User: What surface does this antibody Fv cover on its target, a dinitrogenase iron-molybdenum cofactor biosynthesis domain-containing protein?

Target: MKIAVSATGQNKESILDRRFGRCDYFLIFDTENGEVKAIGNNGVLSGGGAGIAAASQVIEENAEAIITGNLGPNAFELIEKAGIKSYSCVELPAFKAVEMLKENQLTEINTSGNAHNGMK

Starting design: VH: EVQLVQSGAEVKKPGASVKVSCKASGYTVASRAMHWVRQAPGQGLEWIGGIPLFIDKIFYRRKFQGRVTMTADTSTSTVYMELSSLRSEDTAVYYCARKGEPDIAFDYWGQGTLVTVSS VL: DVQVTQSPSSLSASVGDRVTITCRSSESLLDDEGFNMLSWYLHKPGKAPQLLIYEASDRASGVPDRFSGSGSGTDFTLTISSLQPEDFATYYCQQSYDNPHTFGQGTKVEIK

Folding the sequences together gives this model.
């Protein structure tokens, strides 16, 4: 299972970034072989379109789940249409967020509607 | 402990170039973007550009495009900013600043490098 | 480019006063994910700038709780609830919503 985590750095110990579209890295954890791949987020190049660009990049990596803090409505719609489940997590090391997902301890992001002010 | 230590003050003539260094310690320099900001005498802070290091792209503010070059040497944990075709208006304190973890705010700054351009 | 404009340009206040500085953006700084891309810095002559507030309202590590930020979209406020002698400085807001990242012109706070 491939799990993408929005992160502040390129190591599995890097802190989860609650910002999906503007994080510096996505960490792609492969739970079948234990590998972790870091990719730089091209979404940092975009102003208002950062979330869509980030979502497209994560979809291209064949992620089956996403762990982040927030998703905007357009990023959420794209991820949902790709059949990818997304989860909200607090700032902690990325590998710990993956462990929490495996233990069903994360809240699934089911709507994008009011993420702007209520998700701080 | 994160530290950014910049090279010393420089005095230059108009038309010359200057290369300011910023040596990072306490973190992996390639893991974060480094930005450059200056303050001319009596003026506010002015963003010059940034080198993300995690993607193959460097951002320069339009007014500096063509005169500024930002580079990095990850083996020495050092980021550089070179400004060419110097004018008296380029007299300023130049800062390197690291993009912080929870946001793209600048959480650690170098001590500043005074560049004086005078005939 | 996104412009941010501070008010006032300078002020004088006494120790213990409540100080309010405003920052207005030419475009909304609220991103699609609900984050306001606005930060506040303190800058003293001869020192590096210091981050105070990020995401409009979140206090940076080690910053005293007398500093608070508020606002959303285009209008933002930095408040110092009880001014201390060490708070003599110039304060800058900065937007990071879009490149180029731009700073306000600064607000100089003078302690009487």
């Amino acid at each position: 299972m491939k799990i993408a985590v929005s992160a502040t750095g390129q190591n599995k110990e890097s802190i989860l970034d609650r910002r999906f579209g503007r994080c510096d890295y996505f960490l792609i954890f492969d739970t079948e072989n234990g590998e972790v791949k870091a990719i730089g987020n091209n979404g940092v190049l975009s102003g208002g379109g950062a979330g869509i660009a980030a979502a497209s990049q994560v979809i291209e990596e064949n992620a089956e789940a996403i762990i982040t803090g927030n998703l905007g409505p357009n990023a959420f719609e794209l991820i949902e249409k790709a059949g990818i489940k997304s989860y909200s997590c607090v700032e902690l090391p990325a590998f710990k967020a993956v462990e929490m997902l495996k233990e069903n301890q994360l809240t699934e992001i089911n709507t994008s509607g009011n993420a702007h002010n209520g998700m701080k | 402990e994160v530290q950014l230590v910049q090279s010393g003050a420089e005095v230059k003539k108009p038309g010359a170039s200057v290369k300011v260094s910023c040596k990072a310690s306490g973190y992996t320099v390639a893991s974060r973007a480094m930005h450059w900001v200056r303050q001319a005498p009596g003026q506010g802070l002015e963003w010059i550009g940034g080198i993300p290091l995690f993607i193959d792209k460097i951002f320069y503010r339009r007014k500096f495009q063509g005169r500024v070059t930002m580079t990095a040497d990850t083996s020495t944990s050092t980021v550089y900013m070179e400004l060419s075709s110097l004018r008296s208006e380029d007299t300023a304190v130049y800062y390197c600043a690291r993009k912080g973890e929870p946001d793209i705010a600048f959480d650690y700054w170098g001590q500043g490098t005074l560049v004086t351009v005078s005939s | 480019d996104v412009q941010v404009t501070q008010s006032p340009s300078s002020l004088s206040a006494s120790v213990g006063d409540r100080v309010t500085i405003t920052c207005r953006s030419s475009e909304s700084l609220l991103d699609d994910e609900g984050f306001n891309m606005l930060s506040w810095y303190l800058h003293k002559p001869g020192k590096a700038p210091q981050l105070l507030i990020y995401e409009a309202s979140d206090r940076a590590s080690g910053v005293p709780d007398r500093f608070s930020g508020s606002g959303s979209g285009t209008d933002f406020t930095l408040t110092i609830s009880s001014l201390q002698p060490e708070d003599f400085a110039t304060y800058y807001c900065q937007q990071s919503y879009d490149n180029p990242h731009t700073f306000g012109q600064g607000t100089k706070v003078e302690i009487k």

Model: It covers mostly loops: an arginine-rich stretch from R19 to R22, a hydrophobic patch at V44 and L45, and the segment from N70 to G72, along with the strand residues D24 and Y25. Every structure and outcome here is a computed prediction, untested by experiment. Numbering is sequential along each chain. Each design is compared with the reference, meaning the best design so far.

User: Is light F35D expected to keep, gain or lose binding?

Model: It is likely to lose a great deal. In CDR-L1, light F35 rests against target R19 and N70, whereas with aspartate the binder cannot be placed reliably. An acid near an arginine can look attractive, but this position probably needs the broad surface of the ring.

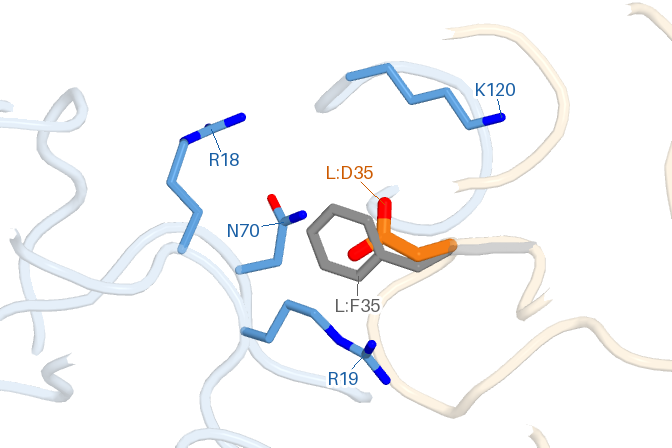
Light F35D laid onto the reference pose, with the old side chain gray, the new one orange, and target R18, R19, N70 and K120 blue. Throughout, dashed lines are the polar contacts of just the one model drawn; the text counts only contacts that most of the models share.

User: Does light D32Y reduce binding?

Model: Yes, predicted binding falls sharply. Light D32 lies against target G72, and the tyrosine design has no dependable docking arrangement. Contact with a glycine means a close approach to the backbone, which may leave little room for a ring.

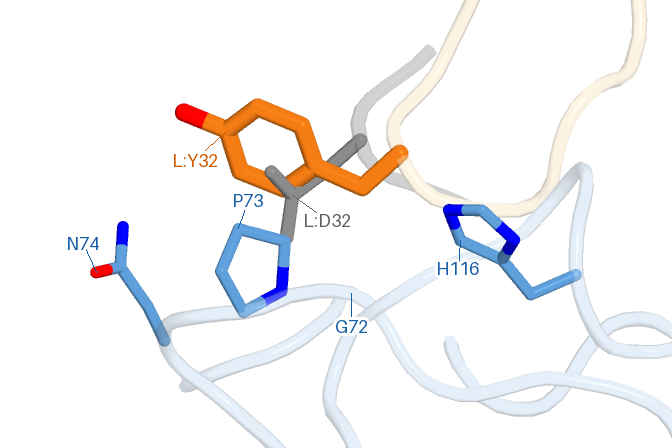
Light D32Y with target G72, P73, N74 and H116.

User: Is light D32W bad news for binding?

Model: Yes, modelled binding suffers badly. The fit against target G72 again gives way to an uncertain placement. Both aromatics add bulk and remove a negative charge, so either effect could be responsible.

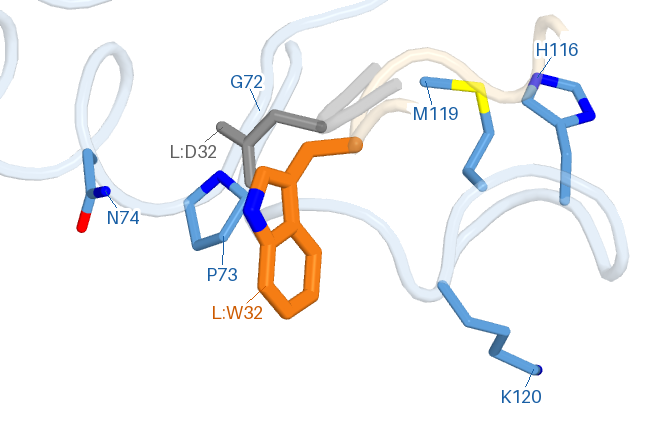
Light D32W with target G72, P73, N74, H116, M119 and K120.

User: Should I expect heavy I104D to keep, gain or lose binding?

Model: Expect a gain. Heavy I104, in CDR-H3, only grazes target R19 and R22, while aspartate forms a salt bridge with R19, the likely source of the improvement. Elsewhere, heavy K57 gains a hydrogen bond to the target N42 backbone, heavy I55 and K57 lose contact with target L45, and heavy K99 comes near the similarly charged R19. This design becomes the reference.

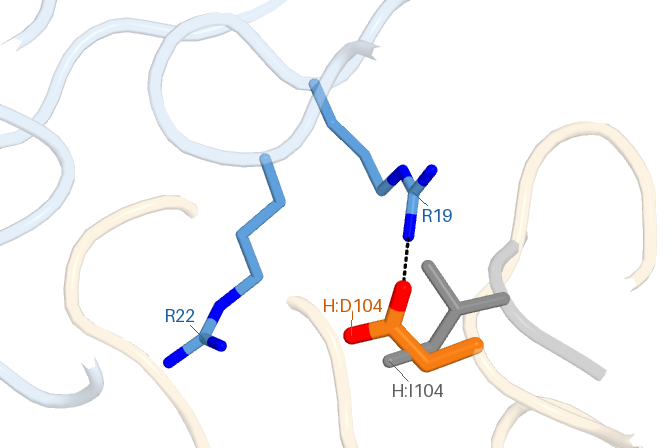
Heavy I104D with target R19 and R22.

User: Does light D32E weaken binding?

Model: No, it is predicted to strengthen it, and the edit carries forward. Aspartate sits against target G72, while glutamate only brushes L71, G72, P73 and A115, so the contacts do not explain the gain. Together with the aromatic results, it suggests that a flexible acid suits this position.

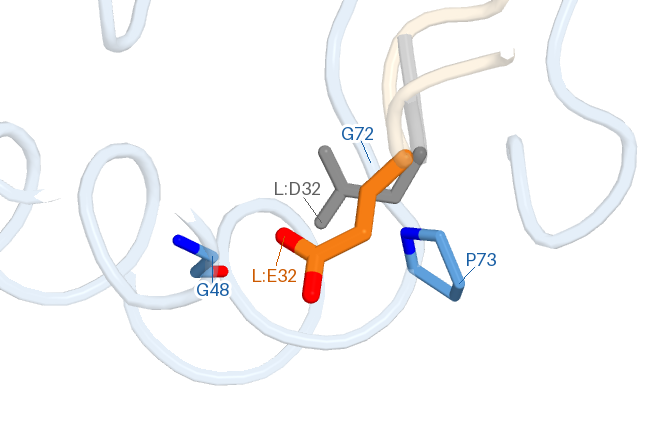
Light D32E with target G48, G72 and P73.

User: Does heavy F54Y spell trouble for binding?

Model: No, the prediction is about neutral. In CDR-H2, heavy F54 nestles against target D24, Y25 and V44. Tyrosine keeps the first two, trades V44 for G40 and hydrogen bonds to D24. That bond may only repay the cost of taking polar groups out of water. The reference keeps phenylalanine.

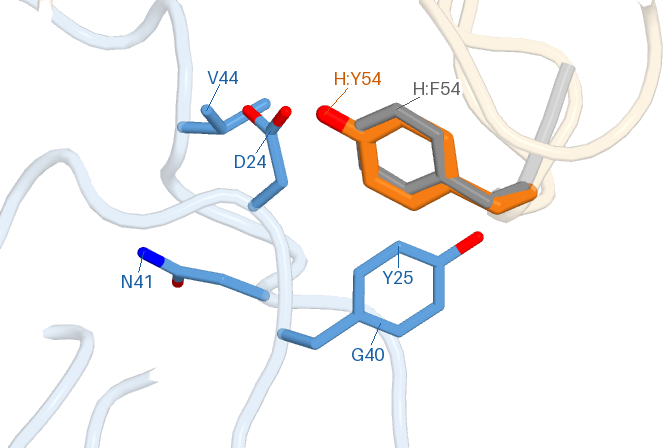
Heavy F54Y with target D24, Y25, G40, N41 and V44.

User: Which way is binding expected to go with light E33F?

Model: It is likely to drop steeply. Light E33 hydrogen bonds to the backbone of target F20 and G21, bonds to N70 through its own backbone, and touches F20, N70 and L71. Phenylalanine lies against G21, R22, L71 and G72 but makes none of those bonds. The heavy D104 salt bridge also goes, as do the links from heavy K57 to target N42 and light F35 to target R18. Nonpolar contact apparently cannot replace a carboxylate anchored to backbone amides.

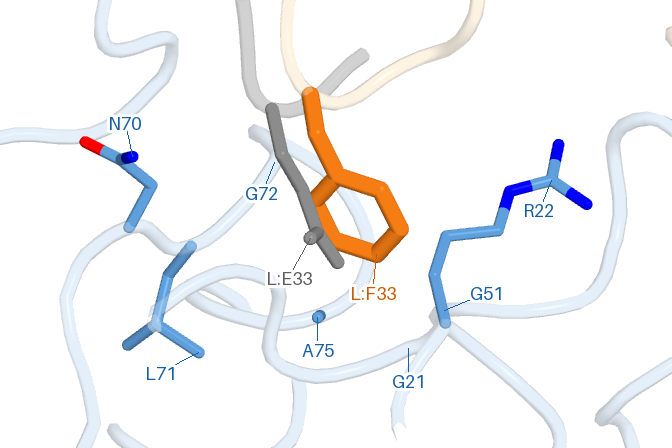
Light E33F with target G21, R22, N70, L71 and G72.

User: Does heavy D103W reduce binding?

Model: No, predicted binding holds about level. Both side chains at this CDR-H3 position merely skim target R19. With tryptophan, heavy E101 also comes close to target D17, a pairing of like charges that might offset any benefit. The reference is unchanged.

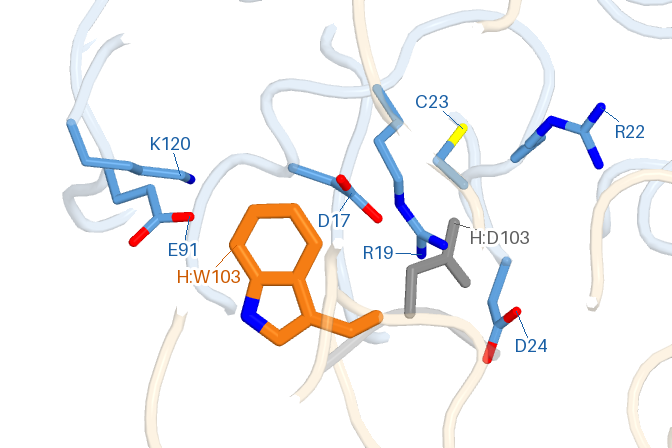
Heavy D103W with target D17, R19, R22 and D24.

User: Is heavy S31E bad news?

Model: No, it is roughly neutral for computed binding. Heavy S31, in CDR-H1, hydrogen bonds through its backbone to target Y25, while glutamate bonds to target Q10 instead. That looks like an even trade, and the edit is not kept.

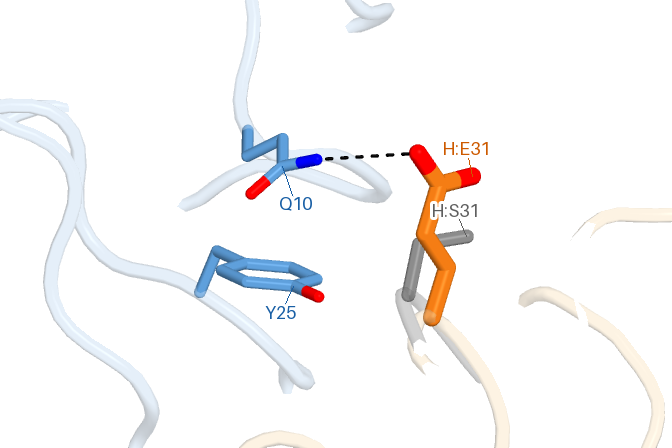
Heavy S31E with target Q10 and Y25.

User: Is light E33D likely to keep, gain or lose binding?

Model: It is predicted to lose binding, though less than with phenylalanine. Aspartate retains the hydrogen bonds to target F20, G21 and N70 and adds one to the G72 backbone, while the light S96 backbone gains one to target R22. However, the shorter side chain no longer fits snugly against N70 and L71. Glutamate's reach seems to matter as well as its charge, and it stays.

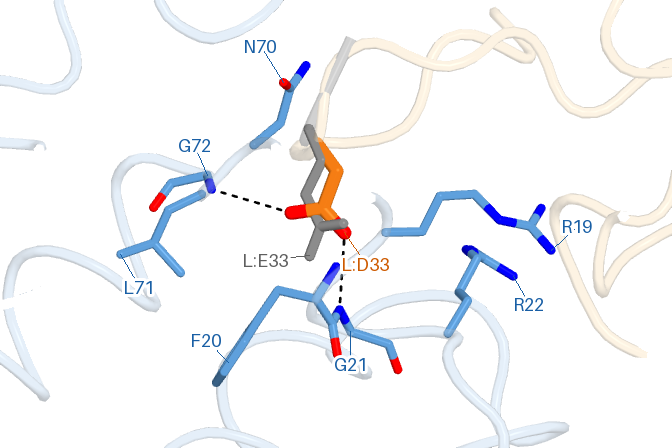
Light E33D with target F20, G21, R22, N70, L71 and G72.

User: Does light S96Y lower binding?

Model: Yes, it lowers modelled binding. In CDR-L3, serine and tyrosine alike make only glancing contact with target R22. The cost may be indirect: light E32 settles against target G72, but light E33 loses its backbone hydrogen bond to target N70, and light F35 parts from target R18. Serine remains.

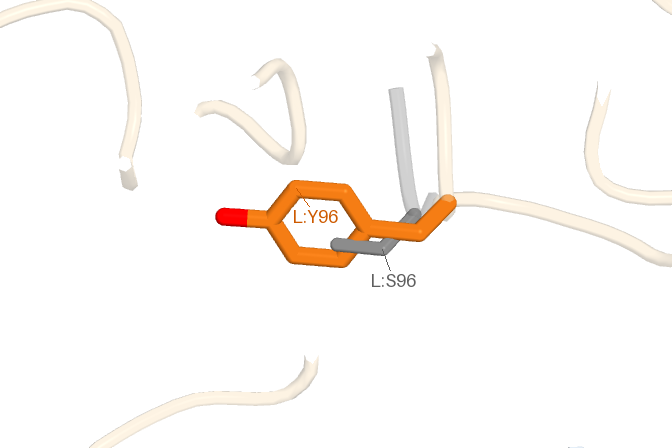
Light S96Y, with no target residue near enough to be drawn.

User: Is heavy F54E bad for binding?

Model: Yes, binding is predicted to suffer. Of the ring's contacts with target D24, Y25 and V44, glutamate keeps only Y25. Light Y97 and D98 pick up target G48 and G47, but the heavy K57 bond to N42, the light E33 bond to N70 and the light F35 contact with R18 disappear. Since tyrosine is tolerated, the site probably prefers a ring, and target D24 may repel an acid. The reference stands.

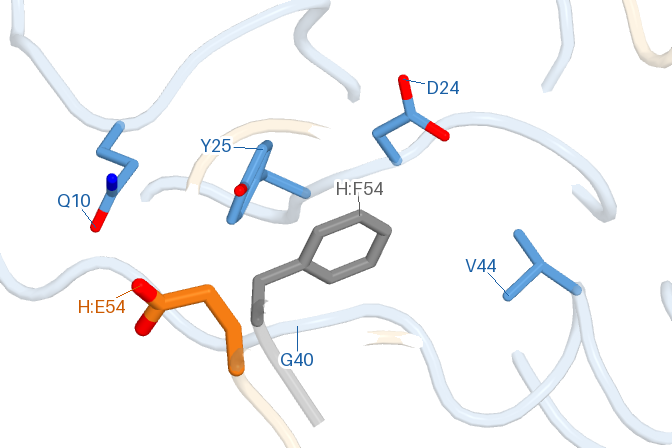
Heavy F54E with target Q10, D24, Y25, G40 and V44.

User: What is expected of heavy P102G: binding kept, gained or lost?

Model: A gain is expected. Heavy P102 has no consistent contact with the target, whereas glycine hydrogen bonds to target R19 through its backbone. Removing proline's rigid ring plausibly lets CDR-H3 turn its backbone toward the arginine. This design becomes the reference.

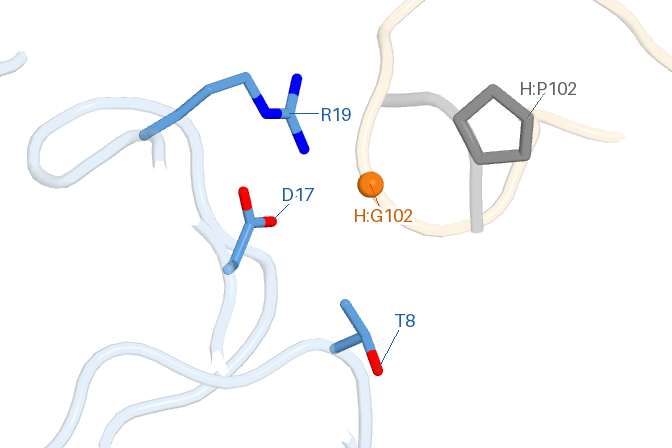
Heavy P102G with target T8, D17 and R19.

User: Does heavy D103F reduce binding?

Model: No, it increases predicted binding and joins the reference. Phenylalanine, like aspartate, hardly reaches target R19, so the contacts leave the gain unexplained. Tryptophan is neutral here, but that design has proline at heavy 102, so the difference could reflect either ring size or the neighboring residue.

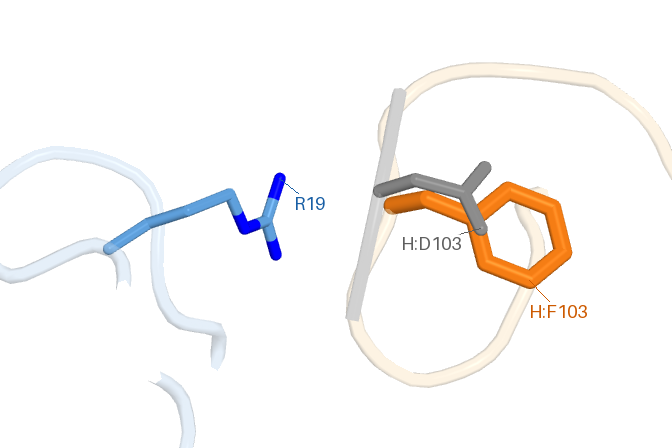
Heavy D103F with target R19.

User: Which design is best overall?

Model: The one with heavy P102G+D103F+I104D and light D32E. Its predicted binding is far better than that of the start, and its interface is modelled with confidence.

Its sequence: VH: EVQLVQSGAEVKKPGASVKVSCKASGYTVASRAMHWVRQAPGQGLEWIGGIPLFIDKIFYRRKFQGRVTMTADTSTSTVYMELSSLRSEDTAVYYCARKGEGFDAFDYWGQGTLVTVSS VL: DVQVTQSPSSLSASVGDRVTITCRSSESLLDEEGFNMLSWYLHKPGKAPQLLIYEASDRASGVPDRFSGSGSGTDFTLTISSLQPEDFATYYCQQSYDNPHTFGQGTKVEIK

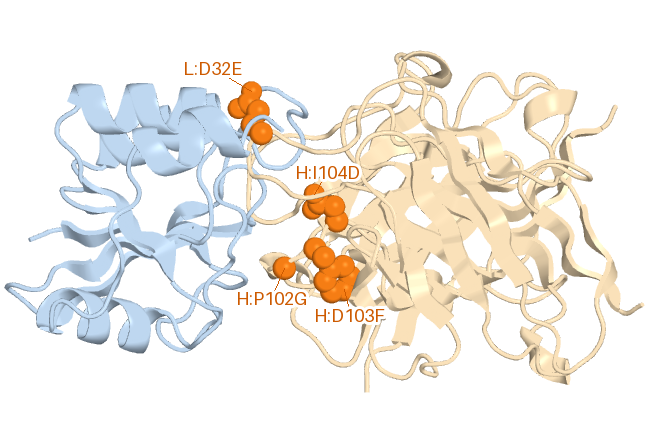
The whole final complex, with the target pale blue, the binder pale orange, and heavy P102G+D103F+I104D and light D32E as orange spheres.

User: What does this target want from a binder?

Model: The predictions favor well-placed acids around its arginine-rich loop. Heavy D104 pairs with target R19, light D31 pairs with R22, and light E33 reaches the F20 and G21 backbone, where glutamate does better than aspartate. Glycine at heavy 102 adds a backbone bond to R19. Glutamate at light 32 and phenylalanine at heavy 103 are also favored, for less clear reasons.

They also favor rings at two contact sites: light F35 against target R18, R19 and N70, and phenylalanine or tyrosine at heavy 54 against target D24 and Y25. Heavy H35, P52 and F59 cover target L45, and heavy E101 hydrogen bonds to target T8, although no edit tests these positions or light D31.

The predictions argue against swapping the rings at light 35 and heavy 54 for acids, shortening light E33, or placing bulky aromatics at light 32, 33 or 96.